# Mutating a nanobody against an Enterococcus LexA-type protein

The target is a LexA repressor DNA-binding domain-containing protein from Enterococcus.

Target sequence: MKTANRILLCIFNYRQEHDYSPAVREICGIVGLSSSSTVHKYMNRLREQKLINYVDGKSRTTTITAKGHKLVHELLNQHKKLSL

Starting nanobody, numbered sequentially rather than by an antibody scheme: QVQLQESGGGLVQAGGSLRLSCAASGSSGRFNLMGWYRQAPGKQRELVAHSLNERTIKYADSVKGRFTISRDNAKNTVYLQMNSLKPEDTAVYYCNALRLDSGLRILDYWGQGTQVTVSS

A model of the two together, with the target as the first chain:
């Protein structure tokens, strides 16, 4: 699975468990990246694709768009197609 | 241990309705995706419907407008309201639930299935 998609799933699952958004440090730990700048690069890509929103320079502001939820749904559904 | 228990299957005349329920037990958390698949004799198991949340739902083309999926997250339960049933809907219906663990591994669970038979 592509790293950007893993970060999207991380944000989705974290928000469902906690009722707030993950910090970048927590995303690093969950997805196995050593650098927060690498996470920021992927998050900017996700934002450019209209999959997430966040406020630069503010922690825990990431939200998932309707388009982002549709991609999460497709990623989980693709896993089932490969399993069936 | 997670267990999925389907109920609500049975025999019904064409044009009739059934409501399937599936309750998950043994889970300490919510499921990310819950839904229904079906398998008719001699055919591959196919998606009927699955739901990520109230606004993110997918239906098979053959059931759109006739079937409605809904969830009760407090009870870890998913429902399938089946209206305007046709003989072609005859199948074993399987509940399915999926969650992501803390390492983003996918945990996938299936029920034992419930028979739906639609007579003409």

Every structure and binding effect here is a computed prediction, and none was measured.

## 1. Thr56 to Leu

Mutating the binder's Thr56, in CDR2, to Leu left predicted binding about the same. Thr had rested against the target's His73, and the longer Leu also reached His69 and Lys70. However, the binder's Leu52 lost His69, which may have offset the gain. The starting design remained the template, the running best on which each variant was built.

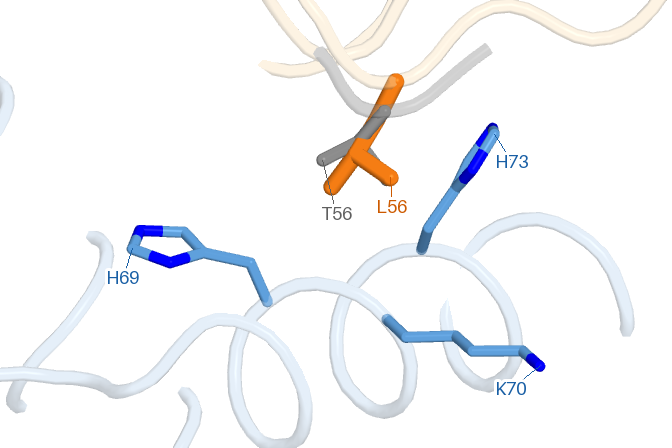
Thr56 to Leu, with the old side chain in gray, the new one in orange, and the target's His69, Lys70 and His73 in blue. In every panel, a dashed line is a polar contact in that particular model; only those that persist from model to model count as bonds in the text.

## 2. Ile106 to Tyr

With Tyr replacing Ile106 in CDR3, the modelled interaction got stronger. Ile had touched only the target's His79, while Tyr met Leu76 too. The binder's Leu98 and Asp108 also engaged His79, and its Lys58 reached the target's Asn77, although some leucine contacts with the target's Leu76 and Lys80 disappeared. A flat aromatic ring probably covered this helix surface better than a branched chain. This variant became the template.

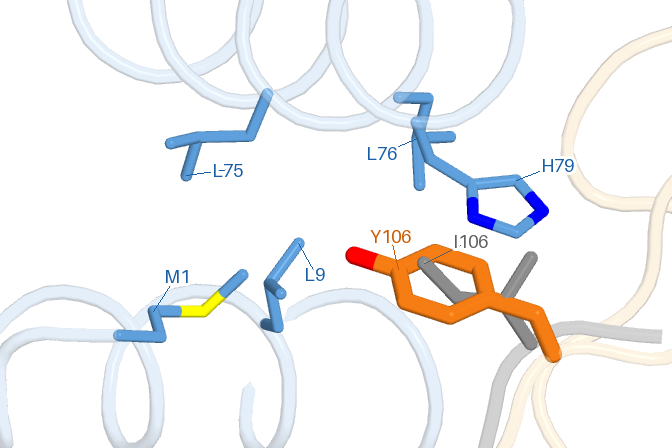
Ile106 to Tyr, near the target's Leu9, Leu76 and His79.

## 3. Leu100 to Asn

Computed binding went down when Leu100 in CDR3 became Asn. The new residue kept a backbone hydrogen bond to the target's Asn13, added a side-chain bond to it, and exchanged contact with Leu9 for Leu76. Farther along the loop, the binder's Leu104 lost the target's Cys10 and Ile30. The added bonding apparently could not repay the loss of hydrophobic contact, so Leu stayed.

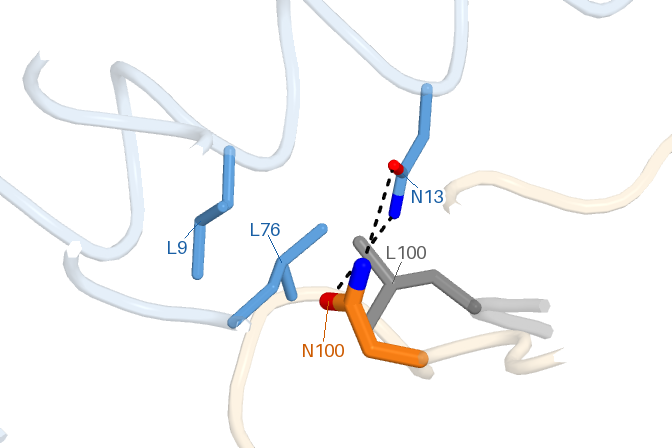
Leu100 to Asn, beside the target's Leu9, Asn13 and Leu76.

## 4. Leu100 to Asp

Asp at the same position made predicted binding much weaker. It formed the same contacts as Asn, and the binder's Leu104 again came away from the target's Cys10 and Ile30. The larger penalty may reflect the cost of stripping water from a charged group among leucines. This variant also lacked the contacts that CDR1 had gained with the target's Gln16 in the Asn version.

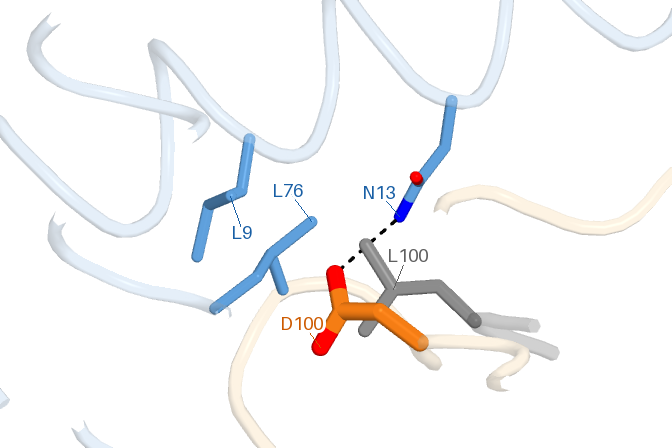
Leu100 to Asp, with the target's Leu9, Asn13 and Leu76.

## 5. Asp108 to His

Changing Asp108 in CDR3 to His had a strongly negative predicted effect. Asp had made a hydrogen bond to the target's His79 and a salt bridge with Lys80. His lay against both, and against Ser83, but made neither bond. Charge pairing seemed to matter more here than touching additional surface, and Asp was retained.

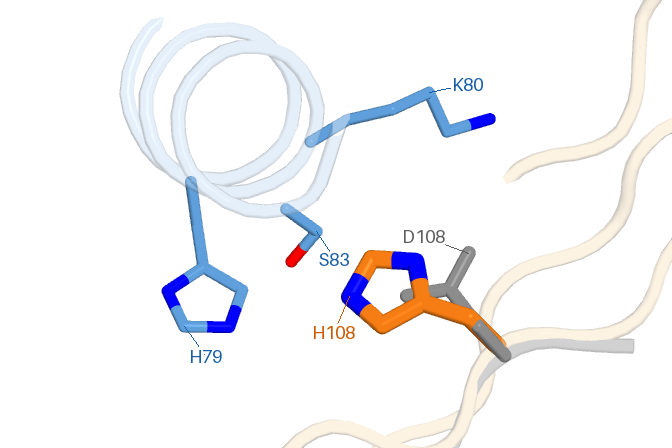
Asp108 to His, next to the target's His79, Lys80 and Ser83.

## 6. Asn96 to Tyr

The modelled interaction got weaker with Tyr in place of Asn96, at the base of CDR3. Asn had hydrogen-bonded to the target's Lys80, whereas Tyr merely leaned against it. The binder's framework residue Tyr37 also lost the target's Leu84. A small polar partner probably suited the lysine better than a bulky ring, and the template kept Asn.

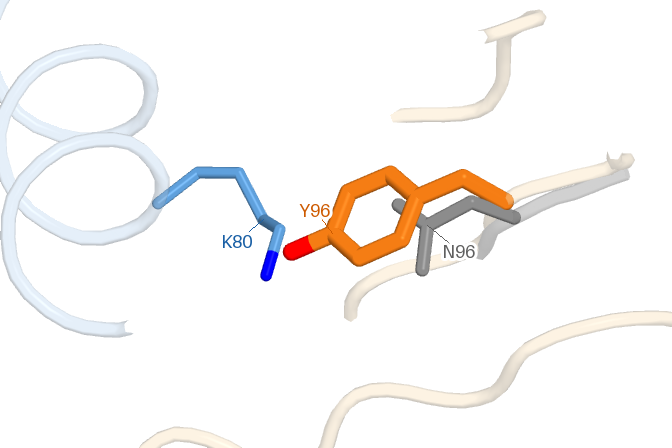
Asn96 to Tyr, alongside the target's Lys80.

## 7. Lys58 to Glu

Reversing the charge in CDR2, from Lys58 to Glu, lowered computed binding. Glu turned a simple contact with the target's Asn77 into a hydrogen bond. Elsewhere, the bonds from the binder's His50 to the target's His73 and from its Asp108 to the target's His79 vanished. Those losses may have outweighed the local gain, and Lys remained.

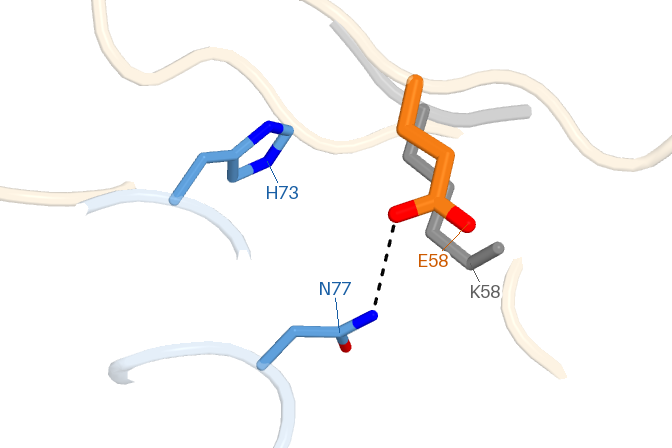
Lys58 to Glu, near the target's His73 and Asn77.

## 8. Leu52 to Gly

Predicted binding was weaker after Leu52 in CDR2 was reduced to Gly. Leu had nestled among the target's Phe12, His69, Val72 and His73, and Gly held on to none of them. The neighboring binder residues Asn53 and Glu54 found the target's Gln16 and His69, but this apparently did not make up for vacating a largely hydrophobic patch. Leu was kept.

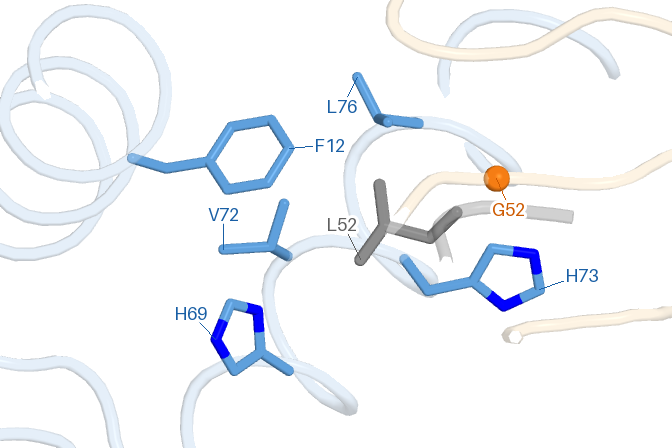
Leu52 to Gly, facing the target's Phe12, His69, Val72 and His73.

## 9. Thr56 to Leu

Tried on the template carrying Tyr106, Thr56 to Leu had a positive predicted effect. As before, Leu extended the contact from the target's His73 to His69 and Lys70, while the binder's Leu52 gave up His69. Broader nonpolar coverage of the helix is a plausible benefit, but the contacts do not explain why it helped now and not in variant 1. Leu56 joined the template.

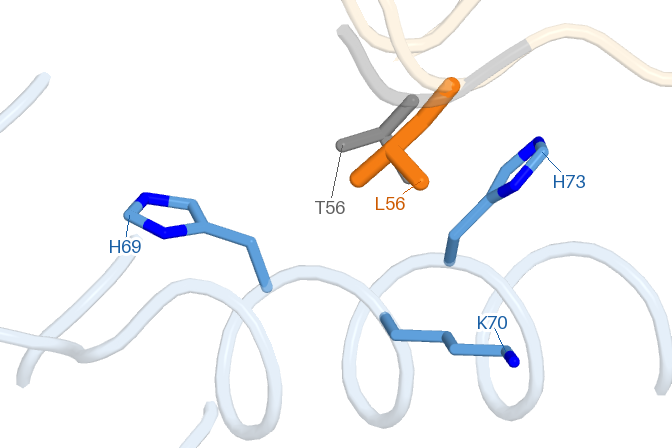
Thr56 to Leu, against the target's His69, Lys70 and His73.

## 10. Ser28 to Thr

Computed binding hardly moved when Ser28 in CDR1 became Thr. Neither residue made lasting contact with the target, so the extra methyl group presumably had nothing to act on. The template was unchanged.

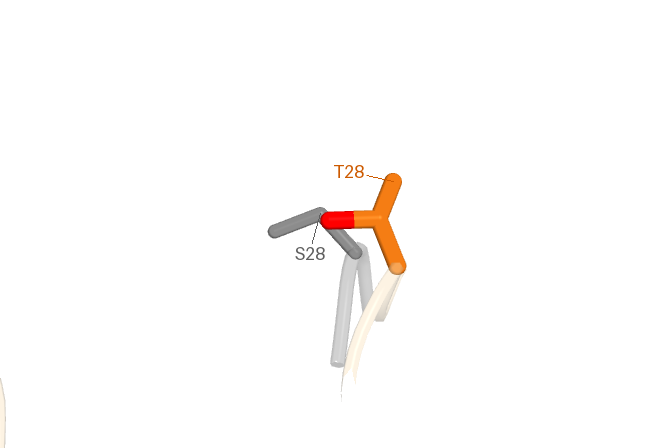
Ser28 to Thr, with no target residue close enough to show.

## 11. Asn32 to Val

Replacing Asn32 in CDR1 with Val strengthened the modelled interaction. Asn had touched the target's Phe12 and hydrogen-bonded to Asn13. Val gave up that bond, kept Phe12 and added Leu76. The binder's Arg30 also gained a backbone hydrogen bond to the target's Glu17, and its Leu33 regained the target's Lys80. A small hydrophobic side chain likely fitted between Phe12 and Leu76 better than an amide did. Val32 was carried forward.

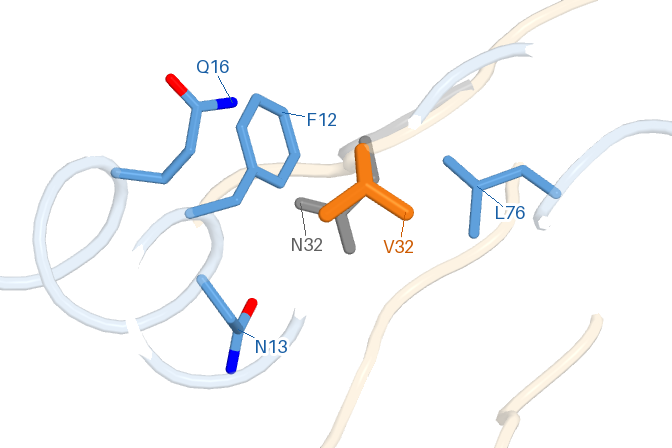
Asn32 to Val, among the target's Phe12, Asn13, Gln16 and Leu76.

## 12. Tyr106 to Trp

Enlarging the binder's Tyr106 to Trp sent computed binding down. In this template Tyr rested only on the target's His79, and Trp reached Leu9 and Leu76 as well. The binder's Leu98, however, lost its own contact with Leu76. The double ring may have crowded its neighbor, so that the extra reach did not pay. Tyr stayed.

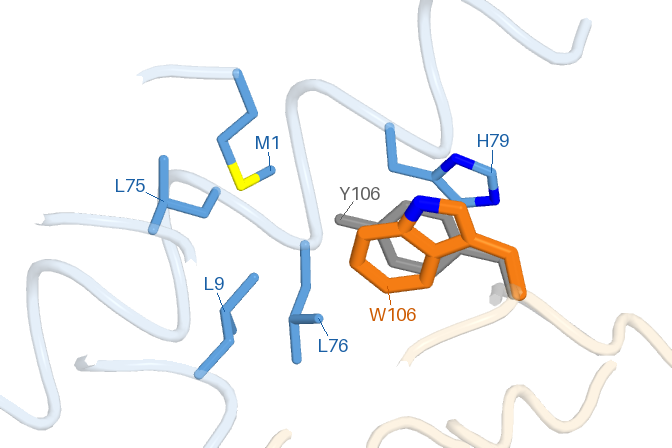
Tyr106 to Trp, near the target's Leu9, Leu76 and His79.

## 13. Asp108 to Gly

The predicted effect of mutating the binder's Asp108 to Gly was negative. Both the hydrogen bond to the target's His79 and the salt bridge with Lys80 disappeared, as did a salt bridge between the binder's Arg99 and the target's Glu17. Together with the His variant, this pointed to the value of an acidic group here, and Asp remained.

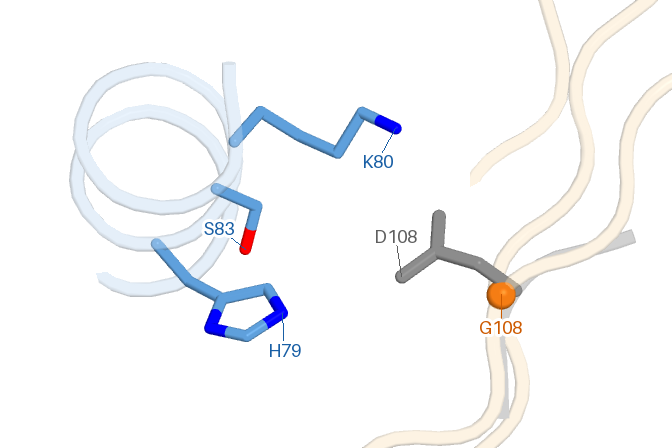
Asp108 to Gly, beside the target's His79, Lys80 and Ser83.

## 14. Ser102 to Ala

Swapping Ser102 in CDR3 for Ala made no real difference to predicted binding. Each only grazed the target's Ile30, suggesting that the hydroxyl contributed little to the interface. The template kept Ser.

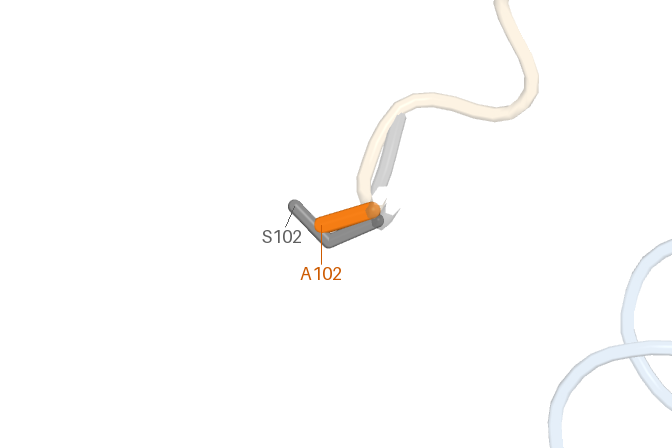
Ser102 to Ala, with no target residue near enough to be drawn.

## 15. Leu56 to Lys

With the binder's Leu56 changed to Lys, the modelled interaction got weaker. Lys touched the same target residues, His69, Lys70 and His73, but brought a positive charge close to Lys70, which was probably unfavorable. The binder's Leu100 also lost its backbone hydrogen bond to the target's Asn13. Leu56 was retained.

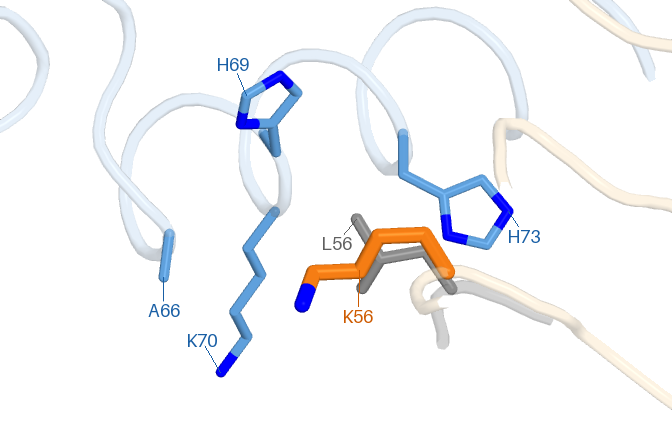
Leu56 to Lys, next to the target's His69, Lys70 and His73.

## 16. Tyr106 to Gly

Computed binding fell sharply when the binder's Tyr106 became Gly, which only skimmed the target's His79. The losses spread, as the binder's Leu98, Lys58 and Arg30 gave up contacts with the target's Leu76, Asn77 and Glu17, respectively. The ring may therefore have helped seat the whole nanobody, though Gly could also have loosened the loop. Tyr remained in the template.

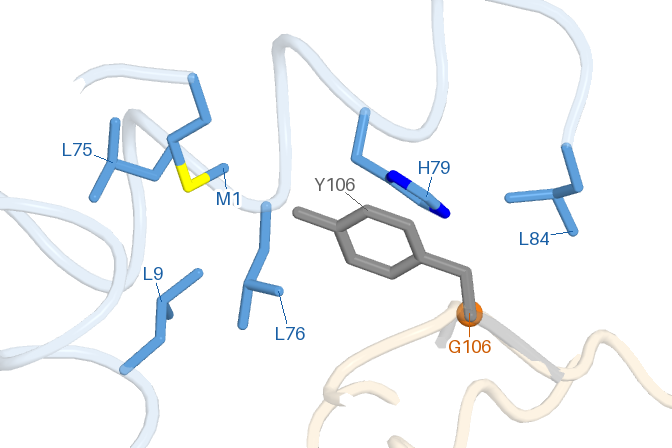
Tyr106 to Gly, with the target's Leu76, His79 and Leu84.

## 17. Ser102 to Trp

Putting Trp in place of the binder's Ser102 left the modelled interaction essentially unchanged. Even this large side chain only brushed the target's Ile30, and the loss of the salt bridge from the binder's Arg99 to the target's Glu17 carried no clear cost. Position 102 seemed too peripheral for size to matter, and Ser stayed.

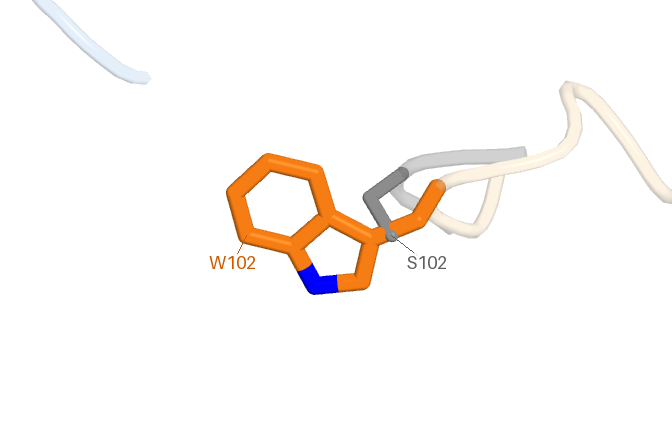
Ser102 to Trp, with no target residue within drawing range.

## 18. Tyr106 to Phe

The predicted effect of changing the binder's Tyr106 to Phe was neutral. Phe preserved the contact with the target's His79 and also touched Met1 and Leu76. This suggested that the single aromatic ring was the useful feature and the hydroxyl was dispensable. The template kept Tyr.

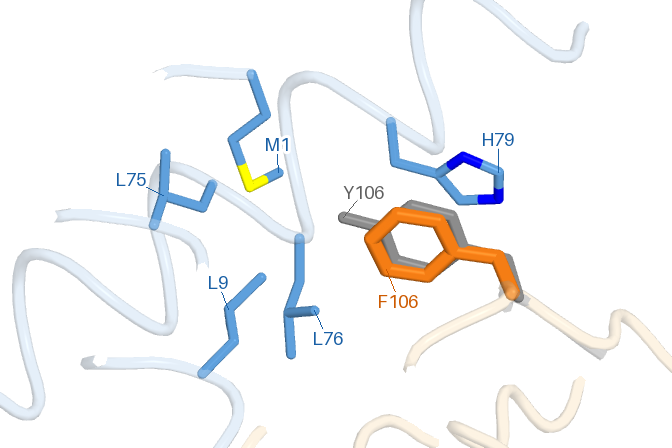
Tyr106 to Phe, near the target's Met1, Leu76 and His79.

## What this target wants from a binder

The best design was variant 11, combining Ile106 to Tyr, Thr56 to Leu and Asn32 to Val. Its predicted binding was much stronger than that of the starting nanobody, and its interface was modelled with confidence.

Final sequence: QVQLQESGGGLVQAGGSLRLSCAASGSSGRFVLMGWYRQAPGKQRELVAHSLNERLIKYADSVKGRFTISRDNAKNTVYLQMNSLKPEDTAVYYCNALRLDSGLRYLDYWGQGTQVTVSS

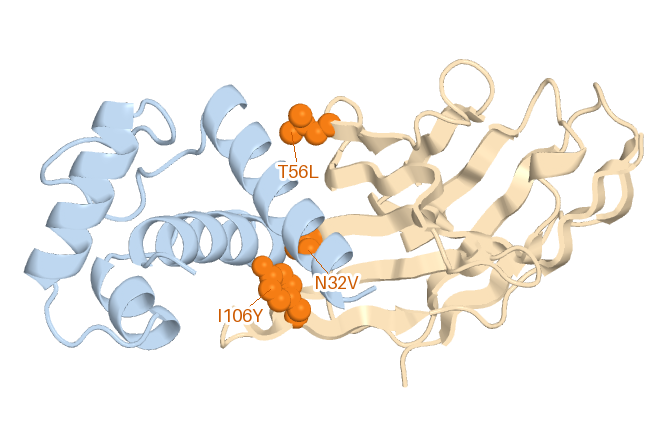
The final complex, with the target in pale blue, the binder in pale orange and the side chains that differ from the start as orange spheres.

The predictions favor hydrophobic side chains along the target's helices. On the binder, that means Val32 between the target's Phe12 and Leu76, Leu52 against Phe12, Val72 and His73, and Leu56 across His69, Lys70 and His73. They also favor Leu100 beside the target's Asn13 and a single aromatic ring, Tyr or Phe, at binder position 106 against the target's His79.

Around the target's Lys80, the models prefer polar partners: the binder's Asn96 for a hydrogen bond, and its Asp108 for a salt bridge along with a bond to the target's His79. The binder's His50, bonded to the target's His73 and Asn77, and its Leu104, against Arg6, Cys10 and Ile30, also lined the interface but were never mutated. Binder positions 28 and 102 tolerated the changes tried.

In the binder, the predictions argue against Asn and especially Asp at 100, Lys at 56, Glu at 58, a bulky ring at 96, Gly at 52, Gly or Trp at 106, and removing the acid at 108. An added hydrogen bond or a wider contact often came with weaker computed binding when established interactions were lost in exchange.